The binder covered a mostly helical surface of an antibiotic biosynthesis monooxygenase from Roseobacteraceae, where nonpolar side chains lie among charged and polar ones. Structures and outcomes alike were computed rather than measured, with each effect taken from a comparison of predicted interfaces.

Target sequence: MYTKIYQIKLTSITEGKIAASYVAEELGGSIAKHNMTGLNIFLCKEGSLYVTINFDDISEMKAFEAGQEEMFNELKQSFTCRAVDYAAVPVFRYEREATNAALSALG

Starting binder sequence: MDEKKIKRGKEIVEIIKEIRALGLKPSAKERIGAVVARQVFENPEKSFLSEEDLEVLISMLKKELKEMEAQQ

The two are predicted to dock like this:
């Protein structure tokens, strides 16, 4: 079980919201293609995005990494942003009833 | 209520058409704009972007169009 983490720093909350909408569409549309076992996208008040993606196998995570270069290139061409990534192993996960106030706020 | 978002989505599409009509290399902002406009049309309630956020995107796309026109 492996987690890919992206931190994408945008210069404003508005650019962060636009970038988040794009990233959510691109990654959300590819959940089945990449066999993701979890996908979370967080937008901080200062405009930073945090993306966490879970995989069963390291090979799936590495294949995903190889395929995502275009999305990040489009972000860098569209916004002044800095992106860093991390590979991690989940040590604790909890989610109550899969209900999320942020999903309700999205409408 | 979502009528204003739909109007902004239509504005985004019109600017994208102008960008594409230049026949230059596709821009990243144009592609992001297309994704956002599609989200607005398919399900305006699902998009968490406000009308004000869409106005900022429109401004970015108009700036991109001006810069691309200057390249001709």
């Amino acid at each position: 079980m492996y987690t890919k983490i992206y931190q994408i720093k945008l210069t404003s909350i508005t650019e962060g919201k636009i970038a988040a909408s794009y990233v959510a569409e691109e990654l959300g549309g590819s959940i089945a293609k990449h066999n993701m076992t979890g996908l979370n996208i967080f937008l901080c008040k200062e405009g930073s995005l945090y993306v966490t993606i879970n995989f069963d196998d390291i090979s799936e995570m590495k294949a995903f990494e190889a395929g995502q270069e275009e999305m990040f290139n489009e972000l860098k061409q569209s916004f002044t942003c800095r992106a860093v990534d991390y590979a991690a192993v989940p040590v604790f996960r909890y989610e109550r009833e899969a209900t999320n106030a942020a999903l309700s706020a999205l409408g | 209520m979502d009528e204003k978002k739909i109007k902004r989505g239509k504005e985004i599409v019109e600017i994208i058409k102008e960008i594409r009509a230049l026949g230059l290399k596709p821009s990243a902002k144009e592609r992001i704009g297309a994704v956002v406009a599609r989200q607005v049309f398919e399900n305006p309630e699902k998009s968490f972007l406000s009308e004000e956020d869409l106005e900022v995107l429109i401004s970015m796309l108009k700036k991109e169009l001006k810069e691309m026109e200057a390249q001709q």

On the target, one helical stretch presented Thr14, Lys17, Ile18, Ala20, Ser21, Tyr22 and Glu25. Another presented Glu74, Gln77 and Ser78, followed by Phe79 in a loop. The 72-residue minibinder met this surface with its second and third helices and the loop between them. Each variant was built on, and compared with, the best design so far, called the incumbent. All edits were in the binder.

## Variant 1: R31K

In helix 2, binder Arg31 lay against target Glu74 and formed a salt bridge with it. R31K was predicted to be beneficial, and the variant became the incumbent. Lysine kept the Glu74 contacts and added a salt bridge to target Glu70, while binder Phe48 gained contact with target Leu43. Sharing one positive charge between two carboxylates may explain the gain.

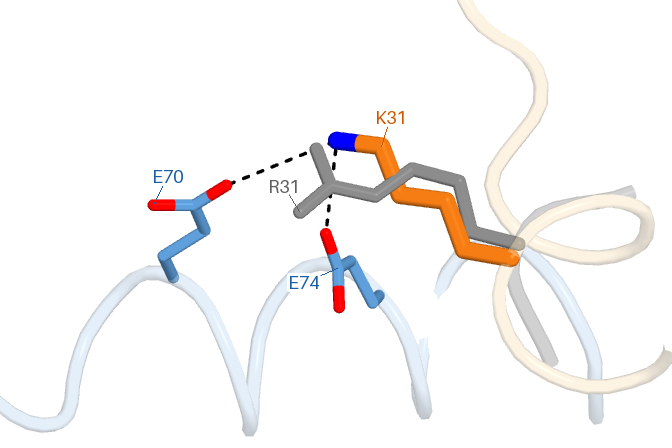
R31K is shown with target Glu70 and Glu74, with the old side chain in gray, the new one in orange and target residues in blue. Throughout, dashed lines are the polar contacts of just the one model drawn; the description keeps to bonds found in a majority of the models.

## Variant 2: K29L, V35T, L49F

Binder Lys29 touched target Ser78 and hydrogen-bonded to it through the backbone. Binder Val35 rested on target Tyr22 and Glu25, and binder Leu49, in the loop, on target Lys17 and Ile18. This combination ranked worse. Phe49 added contact with target Ser21, but Leu29 and Thr35 only grazed the target, and binder Gln39 lost its hydrogen bond to the Ser21 backbone. Looser packing along helix 2 was a plausible cause.

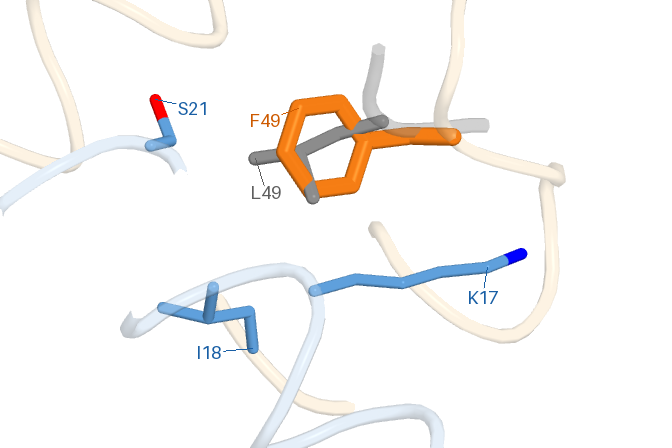
L49F is shown with target Lys17, Ile18 and Ser21.

## Variant 3: K29R, R38F, L49V

Alongside Lys29 and Leu49, this variant changed binder Arg38, the salt-bridge partner of target Glu25. The set was predicted to be deleterious. Arg29 added a hydrogen bond to the target Ser78 backbone, but Phe38 hardly reached Glu25 and Val49 retained only target Lys17. Binder Phe48 traded target Leu43 for Ser21. Losing the charge pair may have contributed.

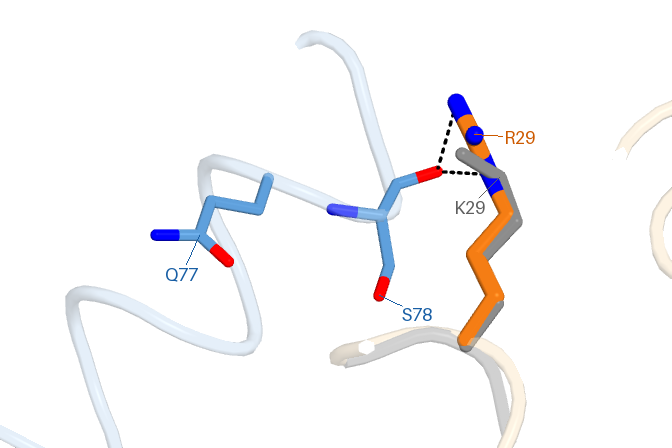
K29R is shown with target Gln77 and Ser78.

## Variant 4: E45A

Binder Glu45 sat in the loop without any persistent target contact. The edit was predicted to be neutral and was not kept. Alanine also stayed clear of the target, consistent with a position outside the interface.

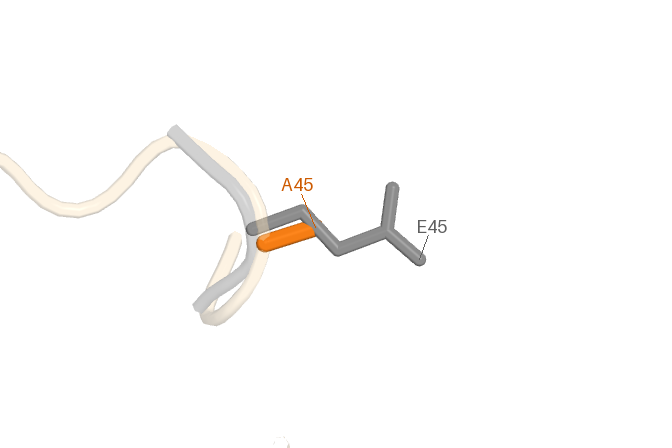
E45A is shown with no target residue near enough to be drawn.

## Variant 5: I19Y, F48M, L49V

Binder Ile19, in helix 1, made no steady target contact. In the loop, Phe48 touched target Lys17 and Leu43, and Leu49 touched target Lys17 and Ile18. The variant ranked better, and all three edits were carried forward. Met48 lay against target Lys17 and Ala20, Val49 preserved both of leucine's contacts, and Tyr19 remained off the interface. Less bulky loop residues may have fitted better, although no edit could be credited individually.

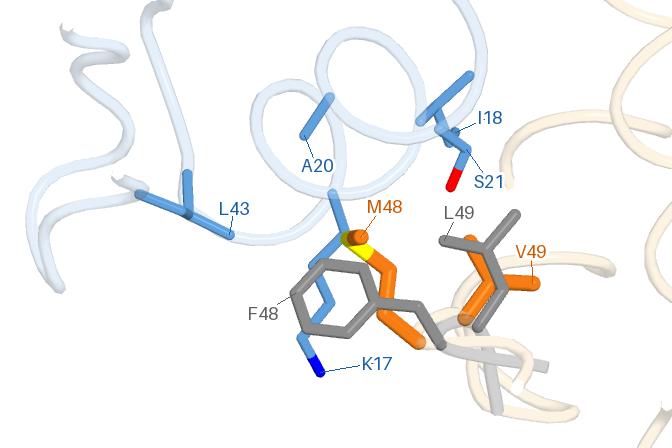
F48M and L49V are shown with target Lys17, Ile18, Ala20, Ser21 and Leu43.

## Variant 6: A28G, V36I, V49L

In helix 2, binder Ala28 rested on target Glu74 and Gln77, and Val36 brushed target Ile18 and Ser21. Binder Val49 covered target Lys17 and Ile18. Together the edits ranked below the incumbent. Gly28 exchanged its packing for a backbone hydrogen bond to target Ser78, Ile36 settled on Ser21, and Leu49 matched valine's contacts. Glycine removes a methyl group and tends to destabilize helices, either of which could have mattered.

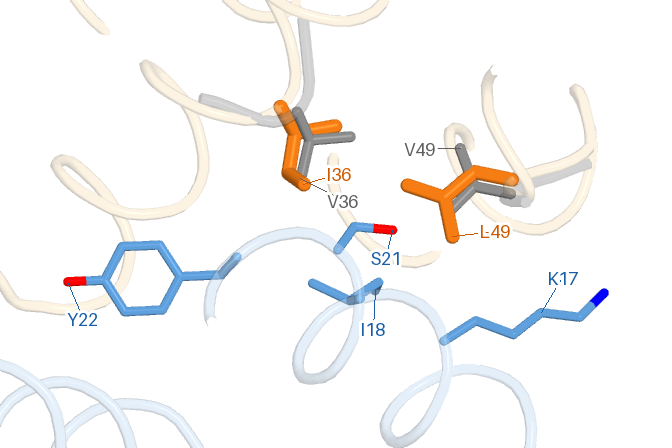
V49L and V36I are shown with target Lys17, Ile18, Ser21 and Tyr22.

## Variant 7: I32L

Binder Ile32, in helix 2, lay against target Tyr22. Replacing it with its isomer was predicted to be deleterious. Leucine reached more target residues, adding Ile18 and Phe79, but binder Lys29 lost its backbone hydrogen bond to target Ser78. The different branching may have nudged the helix out of position.

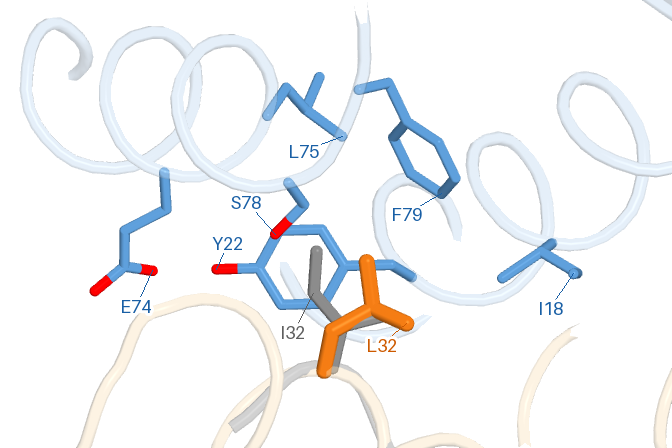
I32L is shown with target Ile18, Tyr22, Glu74, Leu75, Ser78 and Phe79.

## Variant 8: K29R, M48L, D53N

Binder Lys29 engaged target Ser78, and Met48 touched target Lys17 and Ala20. In helix 3, binder Asp53 touched and hydrogen-bonded to target Thr14 and formed a salt bridge with Lys17. The result ranked worse. Arg29 added hydrogen bonds to the target backbone at Gln77 and Ser78, while Leu48 lost Ala20. Asn53 kept Thr14 but, being uncharged, gave up the salt bridge, a likely contributor.

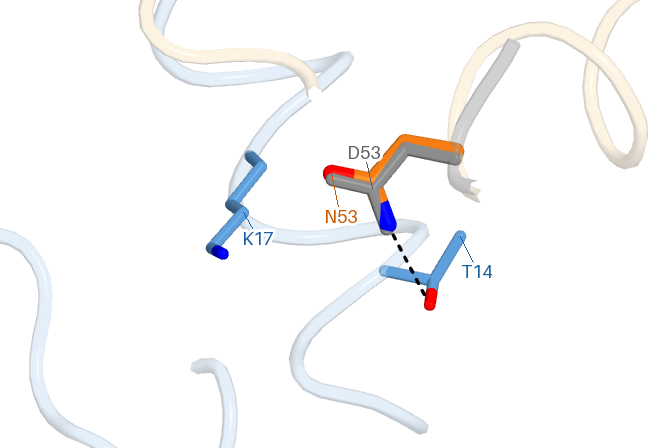
D53N is shown with target Thr14 and Lys17.

## Variant 9: K31R, Q39R, M48Q

Binder Lys31 bridged target Glu70 and Glu74, and Met48 covered target Lys17 and Ala20. Binder Gln39, in helix 2, rested on target Ser21 and hydrogen-bonded to its backbone. The predicted effect was deleterious. Arg39 gained a salt bridge to target Glu25 and another hydrogen bond to Ser21, but Arg31 lost Glu70 and polar Gln48 scarcely met Lys17. These losses apparently outweighed the additions.

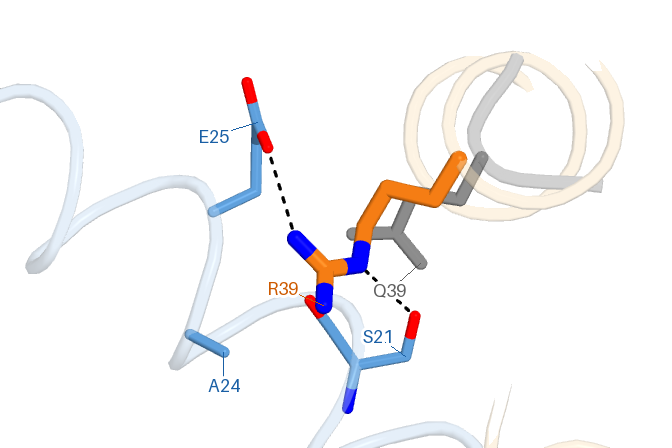
Q39R is shown with target Ser21, Ala24 and Glu25.

## Variant 10: V35K, Q39N, M60F

Binder Val35 sat on target Tyr22 and Glu25, Gln39 on target Ser21, and Met60, in helix 3, on target Phe79. This variant ranked far worse. Lys35 added a salt bridge to target Glu26, and Phe60 retained Phe79. The shorter Asn39 still hydrogen-bonded to Ser21 but lost the backbone bond and packing, and binder Met48 left target Lys17. New contacts from binder Ile32 and Val36 suggested that helix 2 had shifted, perhaps to accommodate lysine.

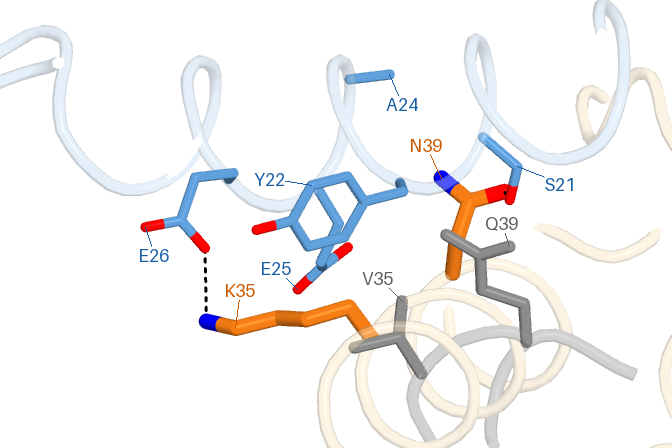
V35K and Q39N are shown with target Ser21, Tyr22, Ala24, Glu25 and Glu26.

## Variant 11: V35F

Here binder Val35, the partner of target Tyr22 and Glu25, was changed alone. Phenylalanine was predicted to be strongly deleterious. It touched the same two residues, and binder Lys29 gained a hydrogen bond to the target Ser78 backbone, but binder Gln39 lost both contacts with target Ser21. The ring probably propped that end of helix 2 away from the target.

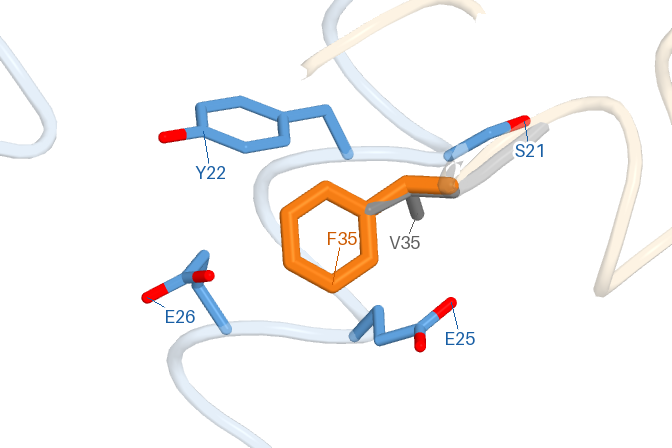
V35F is shown with target Ser21, Tyr22, Glu25 and Glu26.

## Variant 12: V35E, R38P, V56A

The edits removed binder Val35 from target Tyr22 and Glu25, Arg38 from its bridge with Glu25, and Val56, in helix 3, from target Thr14. The ranking fell far below the incumbent's. Glu35 kept Tyr22 but brought a negative charge close to target Glu26, Pro38 made no lasting contact, and Ala56 only skimmed Thr14. Charge repulsion, lost contacts and a proline within a helix were all plausible liabilities.

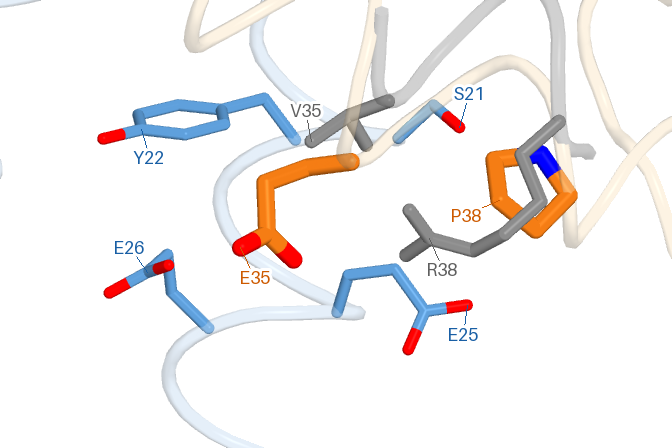
V35E and R38P are shown with target Ser21, Tyr22, Glu25 and Glu26.

## Variant 13: K29L, I32Q, D53Q

Binder Lys29 contacted target Ser78, Ile32 contacted target Tyr22, and Asp53 contacted target Thr14 and Lys17. The combination ranked much worse. The binder could not be placed reliably, so no new contacts could be assigned. Losing a nonpolar side chain and a negative charge together may have undermined both helices' contacts.

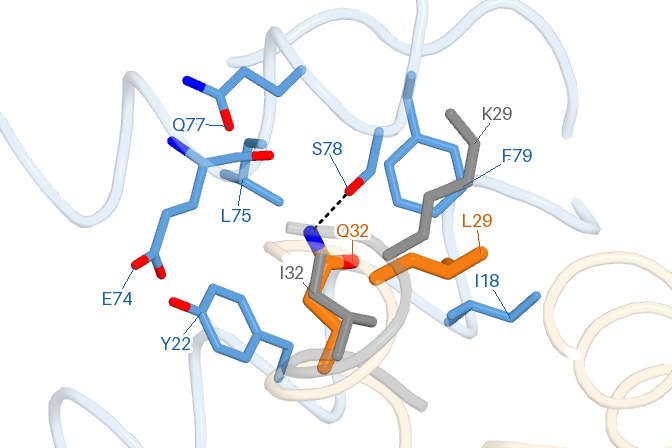
I32Q and K29L are shown with target Ile18, Tyr22, Glu74, Leu75, Gln77, Ser78 and Phe79.

## Variant 14: K31R, M48Y, D53E

Binder Lys31 paired with target Glu70 and Glu74, Met48 touched target Lys17 and Ala20, and Asp53 engaged target Thr14 and Lys17. A strongly deleterious effect was predicted. Arg31 held both salt bridges this time, so that pairing was not unique to lysine. Glu53 kept its bridge but lost the Thr14 hydrogen bond, and Tyr48 made only glancing contacts. Binder Gln39 lost its bond to the target Ser21 backbone, and binder Glu42 approached the like-charged target Glu25. The larger side chains may have disturbed the fit.

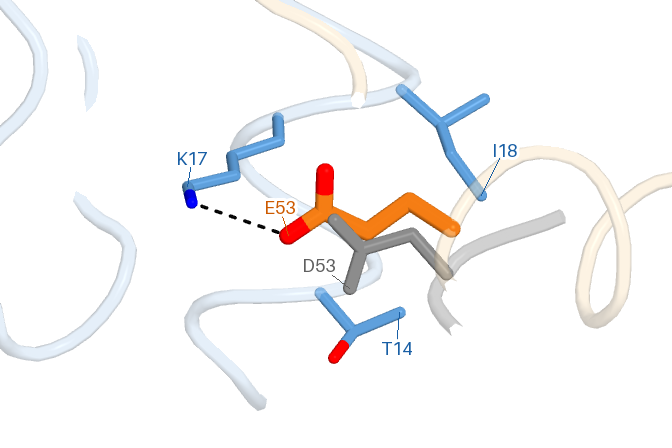
D53E is shown with target Thr14, Lys17 and Ile18.

## Variant 15: A28S, V35I, D53A

Binder Ala28 lay on target Glu74 and Gln77, Val35 on target Tyr22 and Glu25, and Asp53 on target Thr14 and Lys17. Relative to the incumbent, the variant ranked far worse. Ser28 hydrogen-bonded to Gln77 and Ile35 kept valine's partners, but Ala53 lost both polar interactions. Binder Met48 and Val49 also left Lys17, and binder Lys31 lost target Glu70. Disengagement from Lys17 probably contributed.

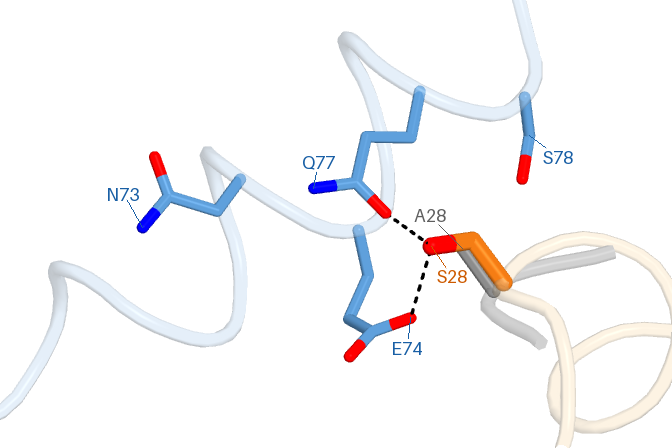
A28S is shown with target Asn73, Glu74, Gln77 and Ser78.

## Variant 16: K29R, V49N, V56S

Binder Lys29 met target Ser78, Val49 covered target Lys17 and Ile18, and Val56 touched target Thr14. These edits were predicted to be highly deleterious. Arg29 again added a hydrogen bond to the Ser78 backbone. Asn49 replaced packing with hydrogen bonds to the Ile18 backbone and target Ser21, while Ser56 hardly reached Thr14. Polar groups seemed poor substitutes for the valines' nonpolar surface.

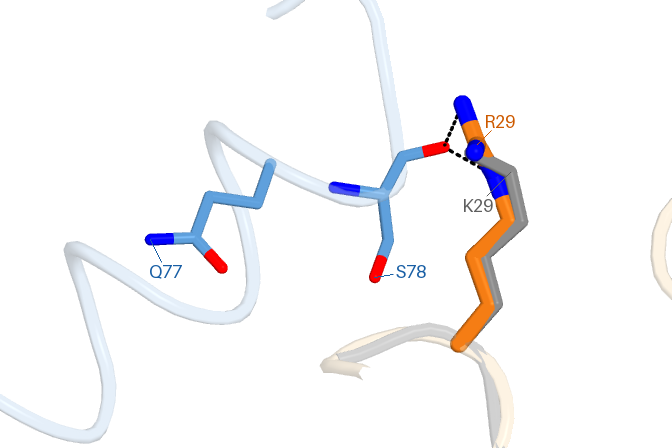
K29R is shown with target Gln77 and Ser78.

## Variant 17: K29L, F41L, M48I

Binder Lys29 engaged target Ser78, Phe41 in helix 2 had no stable target contact, and Met48 touched target Lys17 and Ala20. The set was predicted to be beneficial and became the incumbent. Leu29 kept both Ser78 interactions, as the backbone hydrogen bond needs no lysine side chain. Leu41 stayed off the interface, and Ile48 touched only Lys17. The contacts did not explain the gain.

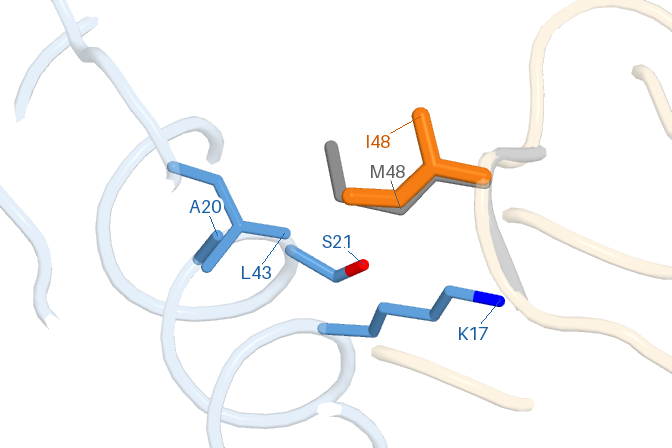
M48I is shown with target Lys17, Ala20, Ser21 and Leu43.

## Variant 18: K31R, Q39E, L57F

Binder Lys31 bridged target Glu70 and Glu74, Gln39 hydrogen-bonded to the target Ser21 backbone, and Leu57, in helix 3, rested on target Ile18. The variant ranked much worse. Arg31 retained both bridges, but Glu39 lost Ser21 and sat near the negative charge of target Glu25. Phe57 kept Ile18, while binder Val49 lost it. Repulsion and crowding were possible causes.

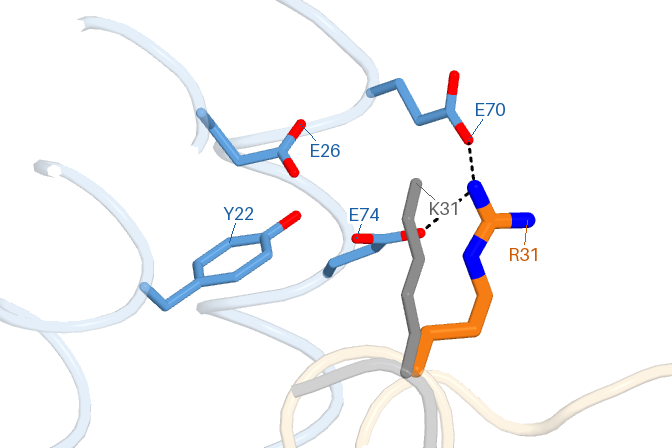
K31R is shown with target Tyr22, Glu26, Glu70 and Glu74.

## The resulting design

Variant 17 was the best overall. It ranked far better than the start, had a confidently predicted interface, and carried I19Y, K29L, R31K, F41L, F48I and L49V.

Final binder sequence: MDEKKIKRGKEIVEIIKEYRALGLKPSALEKIGAVVARQVLENPEKSIVSEEDLEVLISMLKKELKEMEAQQ

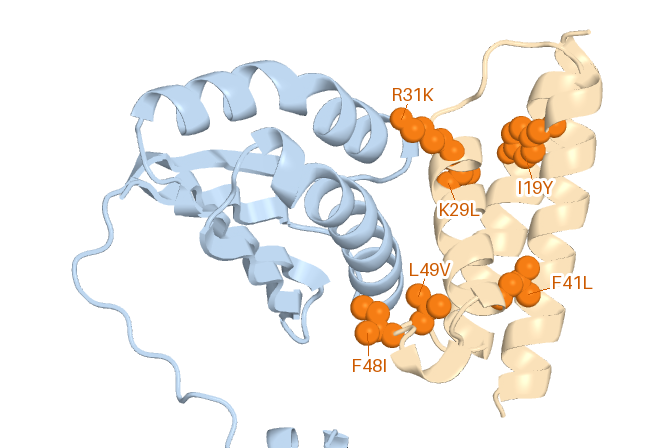
The final complex is shown with the target in pale blue, the binder in pale orange and the side chains that differ from the start as orange spheres.

## What the target wants

The predictions favored compact nonpolar side chains against target Tyr22, with isoleucine at binder position 32 and valine at 35. They also favored positive charge facing the target's glutamates, from binder Lys31 at Glu70 and Glu74 and binder Arg38 at Glu25. Among these choices, single edits supported lysine over arginine at 31, isoleucine over leucine at 32, and valine over phenylalanine at 35. The remaining preferences came from combined edits and were less certain.

The better-ranked designs kept binder Asp53, which paired with target Lys17 and hydrogen-bonded to target Thr14. They also retained backbone-mediated hydrogen bonds from binder Gln39 to target Ser21 and from binder position 29 to target Ser78. Nonpolar side chains completed the interface: binder Ile48 and Val49 over target Lys17 and Ile18, and binder Ala28, Val56, Leu57 and Met60 against target Gln77, Thr14, Ile18 and Phe79, respectively.

The predictions disfavored added bulk at binder position 35, acidic residues near target Glu25 and Glu26, polar replacements at 32, 48, 49 and 56, and glycine or proline in helix 2. Extra contacts often accompanied a worse ranking, so preserving the existing fit appeared to matter more than adding to it.